# Tuning a helical minibinder against a YbaB/EbfC protein

The target is a YbaB/EbfC family DNA-binding protein from Nonomuraea. Its binding site is mostly helical and mixes hydrophobic side chains with charged ones. The starting design is a 94-residue minibinder with three helices.

Target sequence: MTHEFKFEDLDNATYAVERAARRAEDAKAELDAIVGEGESVGGHVRVTTDVSGRVLSIRLNPRVMKRGSGDLADELMVAIRRAQDDSDAQRERLMSGVLDAADPSLDAFAGRSRRGFDGIVDAHSRAMEESEARLNEVIRRIEDDLA

Starting binder: ENFFESVFDILRYLLEYLLKKAKSEETKEILEEAAEELEEFIEKYRKAERLREERKEEGLGNEEDDEEIDEIASQAVKLWFIFFILMAKKIKSE

Here is the predicted structure of the unmutated complex.
């Protein structure tokens, strides 16, 4: 008989989840502050990006303007890619940290439930369906009041 | 700007991170389906929030419904963190 993931199991993991949620809330500010930085090989082009890799600034050393437009374009592409890679690396380190902060507490939970991991994906989907059904019910009540 | 919206942003980044780390096609398919589920829940939560504010502006506010929306969102966040932590362990074992 396959055991399903239950809300009881969620309650038993509450401490670990609360730690992860607090770390995640703090991480939002760190995410918003991420600035990726990149420069071309000679250092004549410098680019910054936000956490999503969108370019925030481009700075050119005047010496680069003496080169042809093709060379400048090549240096820009290098600097942009490096800034985006830097932003990605910072974001990945932060996300890894959020998951690692929860890991020790949830190891005990995962150990107790290891044989029950069969169907954990299905159990998660069913629990989310239940959550959405509850939310749909509240939405319906509100819509009825506004009608 | 509210607590849940900040956490939803993190959940999206966690999912993106796990997708990049996933090695097996099975794990990738699971995470892609989870991405659809997460976005669907976020949009439904946002709809509930918009309707709650609209009802409150009409003078028809209901504290029990407001508390239920927050409870549902809190529980969903817990479910998503547990799921992502377990998926991270699965990926590491691959």
């Amino acid at each position: 008989m396959t055991h399903e993931f239950k809300f009881e199991d969620l309650d038993n993991a509450t401490y670990a989840v609360e730690r992860a949620a607090r770390r995640a809330e703090d991480a939002k500010a760190e995410l918003d502050a991420i600035v990726g930085e990149g420069e071309s090989v000679g250092g004549h082009v410098r680019v910054t990006t936000d956490v999503s890799g969108r370019v925030l600034s481009i700075r050119l050393n005047p010496r680069v303007m003496k080169r042809g437009s093709g060379d400048l374009a090549d240096e820009l592409m290098v600097a942009i890619r490096r800034a985006q890679d830097d932003s990605d690396a910072q974001r990945e380190r932060l996300m890894s940290g959020v998951l690692d902060a929860a890991d020790p507490s949830l190891d005990a939970f995962a150990g107790r439930s290891r044989r029950g991991f069969d169907g954990i994906v299905d159990a998660h989907s069913r629990a989310m369906e239940e959550s959405e059904a509850r939310l749909n019910e509240v939405i319906r009540r509100i819509e009825d009041d506004l009608a | 700007e509210n607590f849940f919206e900040s956490v939803f942003d993190i959940l999206r980044y966690l999912l993106e991170y796990l997708l990049k780390k996933a090695k097996s096609e099975e794990t990738k398919e699971i995470l892609e389906e989870a991405a659809e589920e997460l976005e669907e829940f976020i949009e439904k939560y946002r709809k509930a929030e918009r309707l709650r504010e609209e009802r409150k502006e009409e003078g028809l506010g209901n504290e029990e419904d407001d508390e239920e929306i927050d409870e549902i969102a809190s529980q969903a966040v817990k479910l998503w963190f547990i799921f992502f932590i377990l998926m991270a362990k699965k990926i590491k074992s691959e």

All structures and effects here are computed, not measured in an experiment. Each variant is built on and compared with the reference, the best design so far. Changes are always in the binder.

## Variant 1

The changes are D to A at position 9, E to Q at 37, E to D at 54 and L to F at 60. D9 forms a salt bridge with target K28, E37 hydrogen-bonds to target S125, and E54 and L60 touch target L146 and D145, respectively.

Predicted affinity is essentially unchanged. Q37 keeps the hydrogen bond, A9 loses the salt bridge, and D54 and F60 only graze the target. The charges at 9 and 37 appear dispensable.

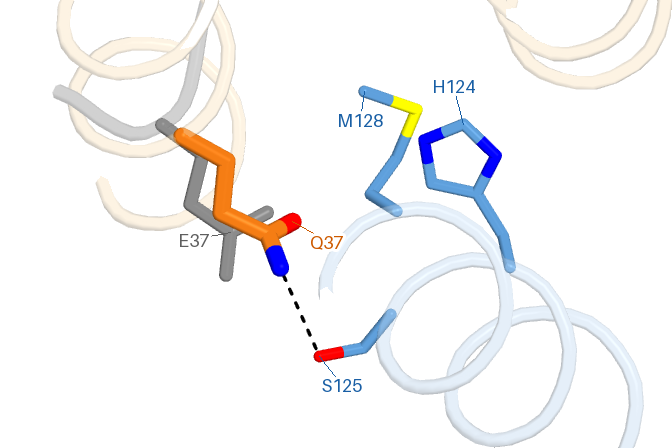
E to Q at position 37 near target H124, S125 and M128, with the old side chain gray, the new one orange and target residues blue. Only one of the repeated predictions is pictured each time, with dashes for its possible hydrogen bonds; some don't hold up in repeat predictions, and the text doesn't count them.

## Variant 2

Helix 3 takes Q to E at position 75, L to S at 79 and W to F at 80. Q75 has no lasting contact, L79 lies against target A127 and M128, and W80 against target H124 and M128.

This is predicted to destabilize the complex severely, and the starting design remains the reference. No reliable binding pose emerges, so there are no new contacts to interpret. Shrinking two hydrophobic neighbors while adding a charge nearby may be too much at once.

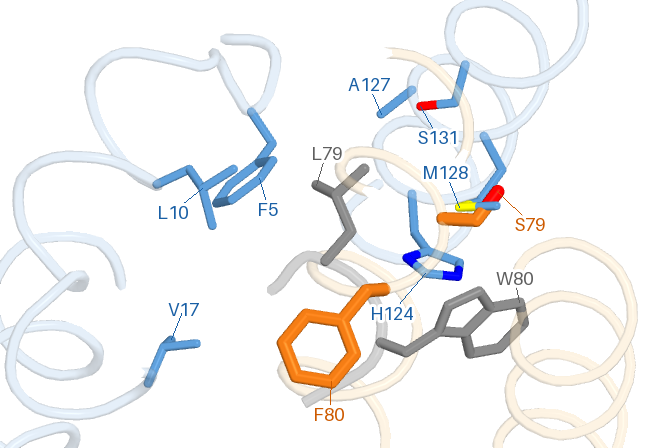
W to F at 80 and L to S at 79, overlaid on the reference pose near target H124, A127 and M128.

## Variant 3

This variant has D to E at position 9 and I to L at both 72 and 85. D9 pairs with target K28, I72 sits against target S131, R134 and L135, and I85 against target A102 and L106.

The computed affinity holds steady. E9 touches K28 without a salt bridge, L72 keeps the same partners, and L85 adds target L99. Both hydrophobic sites seem indifferent to where the side chain branches.

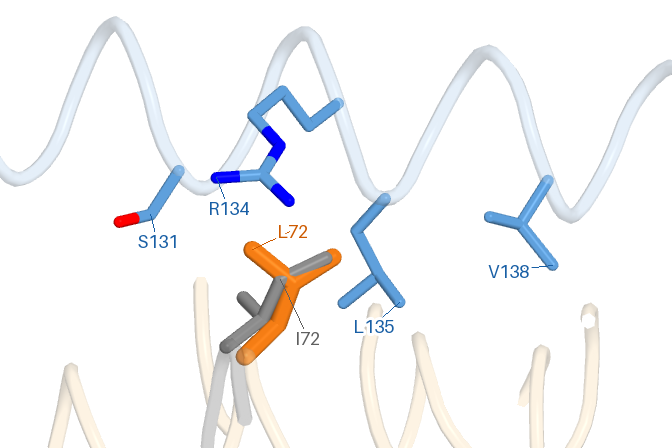
I to L at 72, with target S131, R134, L135 and V138.

## Variant 4

The changes are F to Y at position 41, R to V at 52 and E to M at 58. On the target, F41 contacts M128 and L135, R52 grazes I142, and E58 touches L146.

No appreciable effect on affinity is predicted. Y41 hydrogen-bonds to target S131 but leaves M128, while V52 and M58 behave like their predecessors. Binder A48 and I69 lose target L135, so lost packing may offset the new bond.

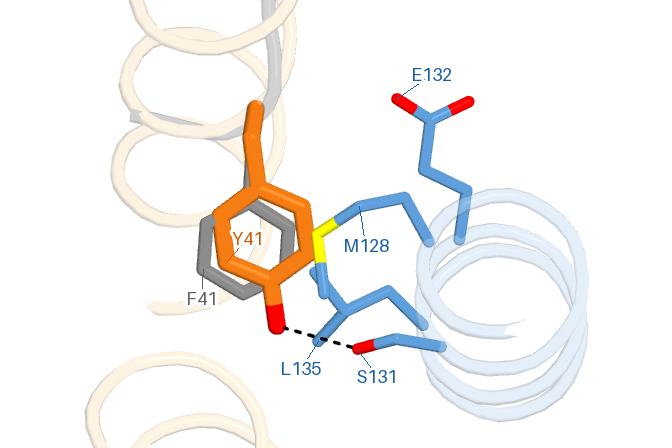
F to Y at 41, with target M128, S131, E132 and L135.

## Variant 5

Here we have K to M at position 21, I to V at 82 and I to K at 85. K21 brushes target E92, I82 contacts target V17, and I85 meets target A102 and L106.

The complex is predicted to be about as stable as before. M21 has no regular partner, and V82 shifts to target L10 and L106. K85 retains its packing and adds a salt bridge to target D107. Lysine probably fits because its hydrocarbon stem can stand in for isoleucine.

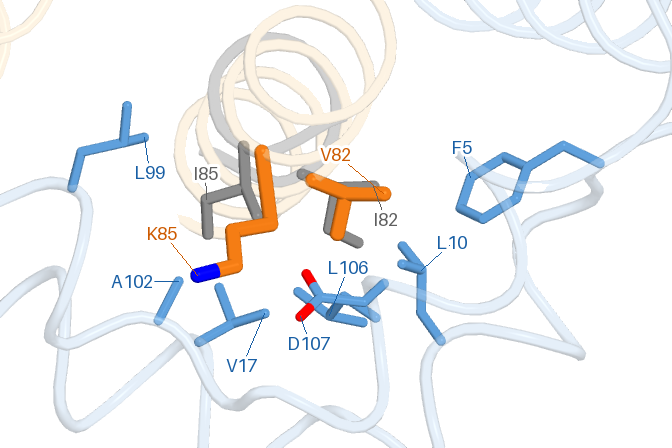
I to K at 85 and I to V at 82, with target L10, V17, A102, L106 and D107.

## Variant 6

The changes are F to I at position 3, A to L at 48, R to E at 55 and L to M at 60. F3 touches target E25, and A48 target L135 and I139. R55 lies along target I142 and L146 and forms a salt bridge with target D145, which L60 also touches.

Predicted affinity stays level. I3 loses its contact, L48 meets target V138 and I139, and M60 stays on D145. E55 replaces the salt bridge with like charges side by side, which solvent exposure may make tolerable.

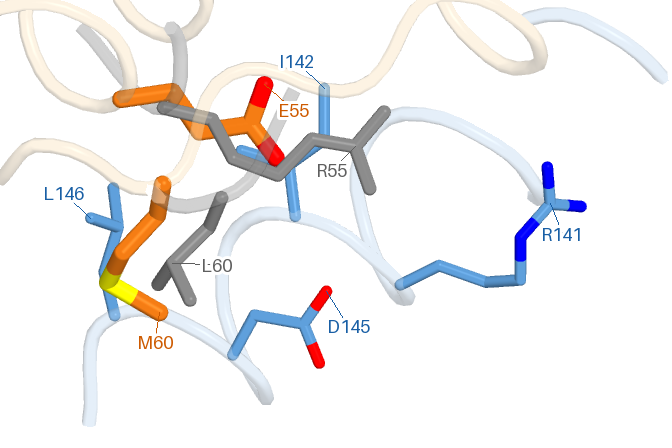
R to E at 55 and L to M at 60, with target I142, D145 and L146.

## Variant 7

This set is L to M at position 14, E to D at 54 and L to S at 79. On the target, L14 contacts M95, V98 and L99, E54 touches L146, and L79 covers A127 and M128.

Expected affinity matches the reference. M14 keeps V98 and L99, D54 scarcely reaches L146, and S79 trades its packing for a hydrogen bond to target H124. Serine at 79 is therefore unlikely to explain variant 2 alone.

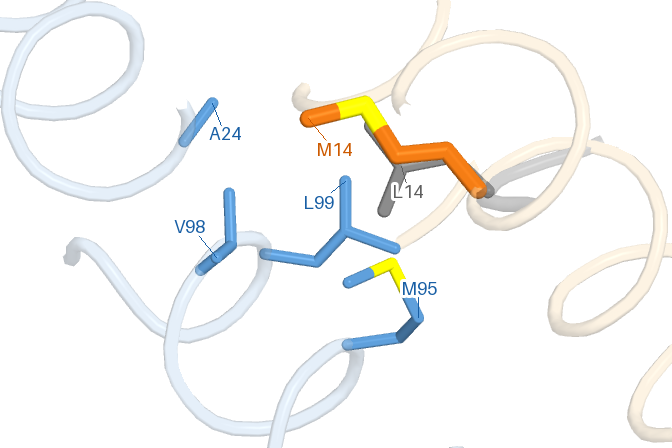
L to M at 14, with target M95, V98 and L99.

## Variant 8

The changes are I to V at position 30, E to M at 37, R to Y at 55 and I to V at 82. Their target partners are V121 for I30, S125 for E37, I142, D145 and L146 for R55, and V17 for I82.

The predicted effect is neutral. V30 adds target F117, M37 rests on target S125 and M128, and V82 moves to target L10. Y55 keeps arginine's packing and hydrogen-bonds to D145, plausibly a like-for-like exchange.

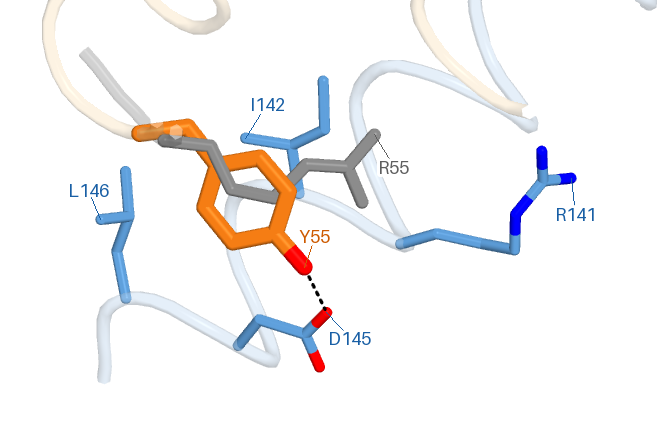
R to Y at 55, with target I142, D145 and L146.

## Variant 9

This variant carries D to W at position 9, Y to A at 45, D to S at 65 and I to L at 69. D9 and D65 form salt bridges with target K28 and R141, respectively. Y45 grazes target L135, and I69 contacts target L135 and V138.

Predicted affinity shows little change. Both bridges disappear, W9 finds no partner, A45 remains marginal, and L69 keeps only V138. These ion pairs may contribute little because water competes for them.

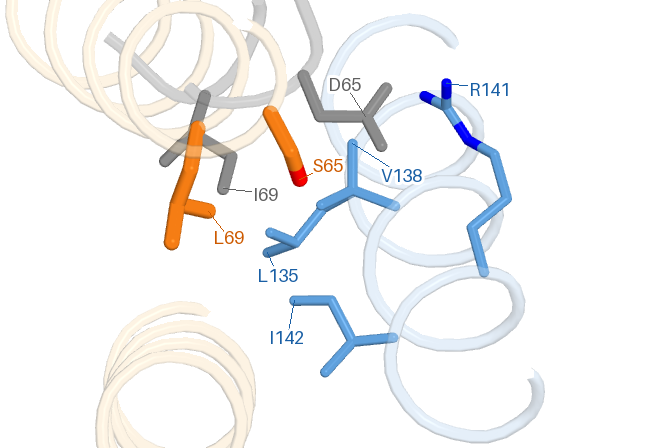
I to L at 69 and D to S at 65, with target L135, V138 and R141.

## Variant 10

The changes are I to L at position 30, F to W at 41 and I to V at 85. On the target, I30 touches V121, F41 meets M128 and L135, and I85 meets A102 and L106.

The modelled complex is comparably stable. All three positions keep their partners, L30 adds target F117, and W41 hydrogen-bonds to target S131. As with tyrosine, binder A48 and I69 lose L135, suggesting that a larger ring displaces neighboring contacts.

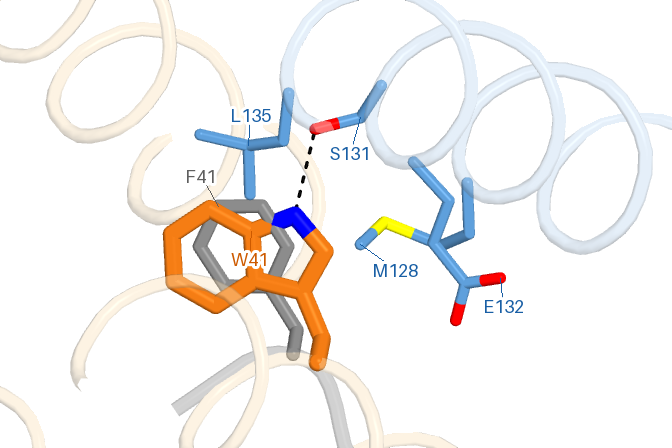
F to W at 41, with target M128, S131 and L135.

## Variant 11

Here the changes are V to M at position 7, E to R at 40, W to F at 80 and F to L at 83. V7 has no consistent contact, and E40 sits near the like-charged target E132. W80 contacts target H124 and M128, and F83 target V121 and H124.

Predicted affinity increases, and this becomes the reference. M7 reaches target A24 and E25, and R40 forms a salt bridge with E132. F80 keeps both partners, while L83 keeps H124. Binder E37 and the backbone of L79 now hydrogen-bond to H124.

Relieved repulsion, added packing and a better fit around H124 could all contribute, but none is isolated. F80 is evidently tolerated here, so variant 2 points to E75 or to that particular combination.

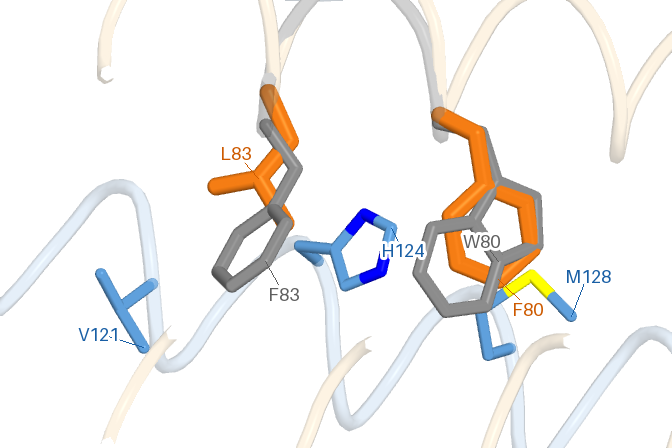
W to F at 80 and F to L at 83, with target V121, H124 and M128.

## Variant 12

The changes are D to E at position 9, L to A at 86 and K to A at 89. D9 pairs with target K28, and L86 contacts target A110 and I120. K89 touches target L106 and A110 and forms a salt bridge with target D107.

These changes are expected to enhance affinity, giving a new reference. E9 keeps its bridge, though near the like-charged target D32. A86 meets target F117 and I120, A89 retains L106, and binder L83 gains target V121. Smaller side chains may let helix 3 settle closer. Since E9 was part of the neutral variant 3, the alanines are the likelier cause.

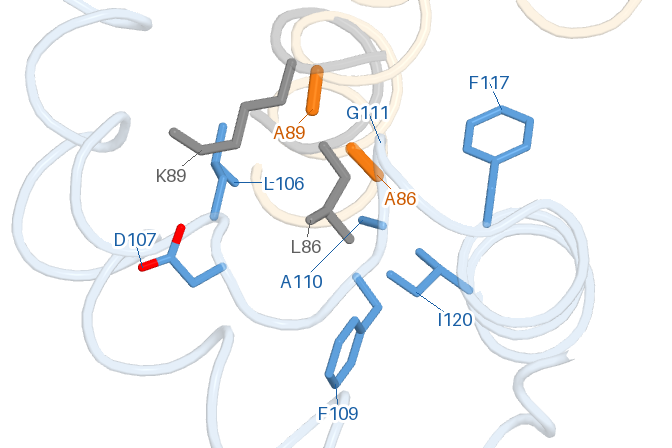
L to A at 86 and K to A at 89, with target L106, D107, A110, F117 and I120.

## Variant 13

This variant has M to W at position 7, E to N at 58 and D to S at 65. On the target, M7 contacts A24 and E25, E58 touches L146, and D65 meets V138 and pairs with R141.

Computed affinity is much the same. W7 extends to target A21 and K28, but binder F3 loses E25 and E9 loses its salt bridge. N58 and S65 make only glancing contact. The gains and losses may cancel.

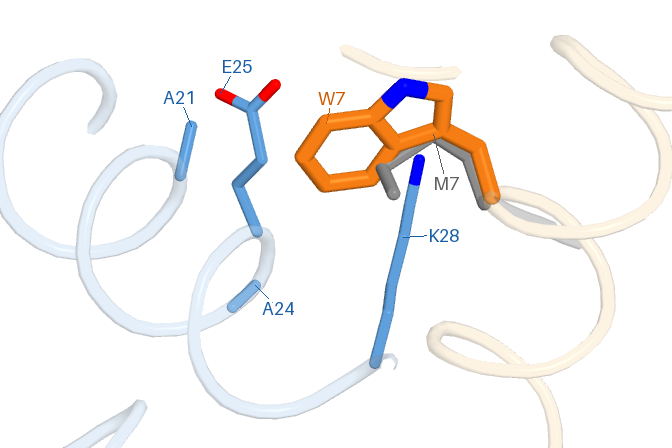
M to W at 7, with target A21, A24, E25 and K28.

## Variant 14

The changes are E to W at position 16, E to Y at 37, L to Q at 83 and A to H at 86. E16 pairs with target R91, and E37 hydrogen-bonds to target H124 and touches target M128. L83 contacts target V121 and H124, and A86 target F117 and I120.

Predicted affinity decreases, so variant 12 stays the reference. W16 lies on target D88, R91 and E92 without a salt bridge, and Y37 turns to target E129. Q83 loses V121, H86 swaps F117 for target F109, and binder F41 and A76 lose M128. Polar groups at 83 and 86 probably suit this hydrophobic patch poorly, though the other changes may share responsibility.

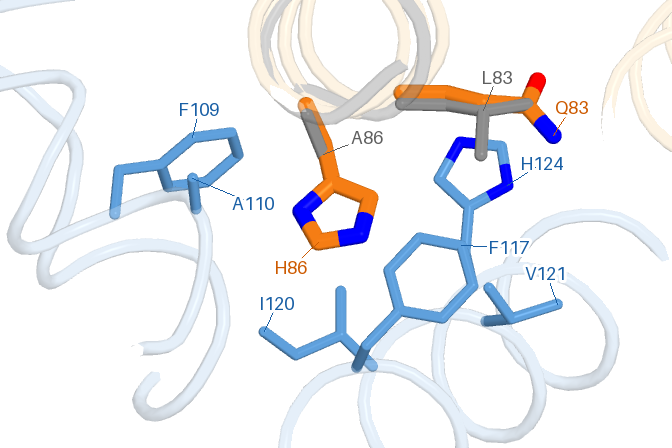
A to H at 86 and L to Q at 83, with target F109, F117, I120, V121 and H124.

## Variant 15

This set is E to D at position 9, I to A at 72 and K to R at 90. E9 pairs with target K28, and I72 contacts target S131, R134 and L135. K90 touches target F117, near the like-charged target R114.

The predicted stability of the complex hardly moves. D9 keeps the bridge, and R90 rests on R114 and F117 while hydrogen-bonding to the backbone of target G111. A72 retains only L135, but binder F41 and Q75 pick up S131, perhaps compensating.

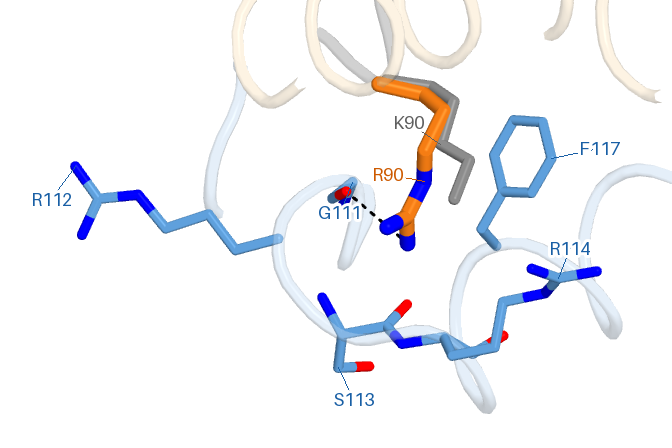
K to R at 90, with target G111, R114 and F117.

## Variant 16

The changes are Y to E at position 17, R to Y at 55, L to R at 60 and L to Q at 83. Y17 spans target E92, M95, S96 and L99. R55 contacts target I142, D145 and L146, L60 grazes D145, and L83 meets target V121 and H124.

This combination is expected to reduce affinity and is not kept. E17 touches M95 and hydrogen-bonds to S96 but loses E92 and L99. Y55 and R60 hydrogen-bond to D145, and Q83 again loses V121. Y55 was tolerated in variant 8, so lost hydrophobic packing at 17, 83 or both is the likelier explanation.

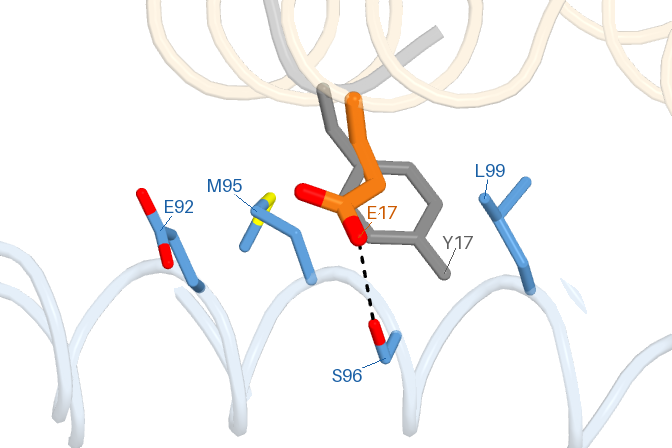
Y to E at 17, with target E92, M95, S96 and L99.

## What this target wants

The best design is variant 12, with higher predicted affinity than the start. It carries M7, E9, R40, F80, L83, A86 and A89.

Final binder: ENFFESMFEILRYLLEYLLKKAKSEETKEILEEAAEELERFIEKYRKAERLREERKEEGLGNEEDDEEIDEIASQAVKLFFILFIAMAAKIKSE

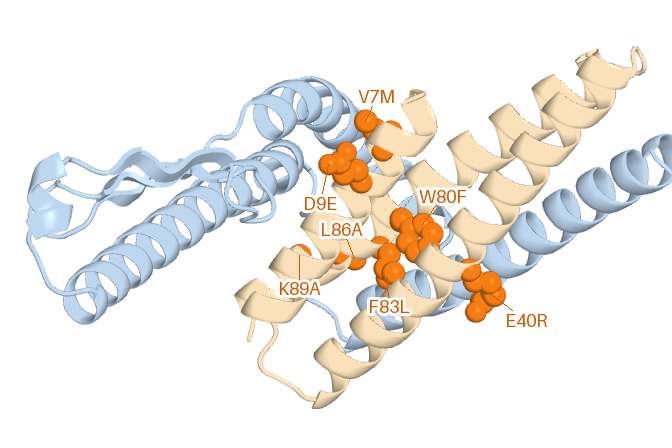
The final complex, with the target pale blue, the binder pale orange and side chains that differ from the start as orange spheres.

The predictions favor hydrophobic coverage from all three binder helices. In helix 1, M7 meets target A24 and E25, while Y13, L14 and Y17 cover the patch around target M95 and L99. In helix 2, an aromatic at 41 sits by target L135, with positively charged R40 facing target E132. In helix 3, F80 and L83 cover target V121, H124 and M128, with small side chains at 86 and 89 beside target I120 and L106.

Binder positions 9, 54, 55, 58, 60 and 65 look permissive, and extra hydrogen bonds bring no evident predicted gain. The predictions argue against glutamine at 83, glutamate at 17, histidine at 86, and especially E75, S79 and F80 together. Because every variant combines changes, these preferences for individual residues remain inferences.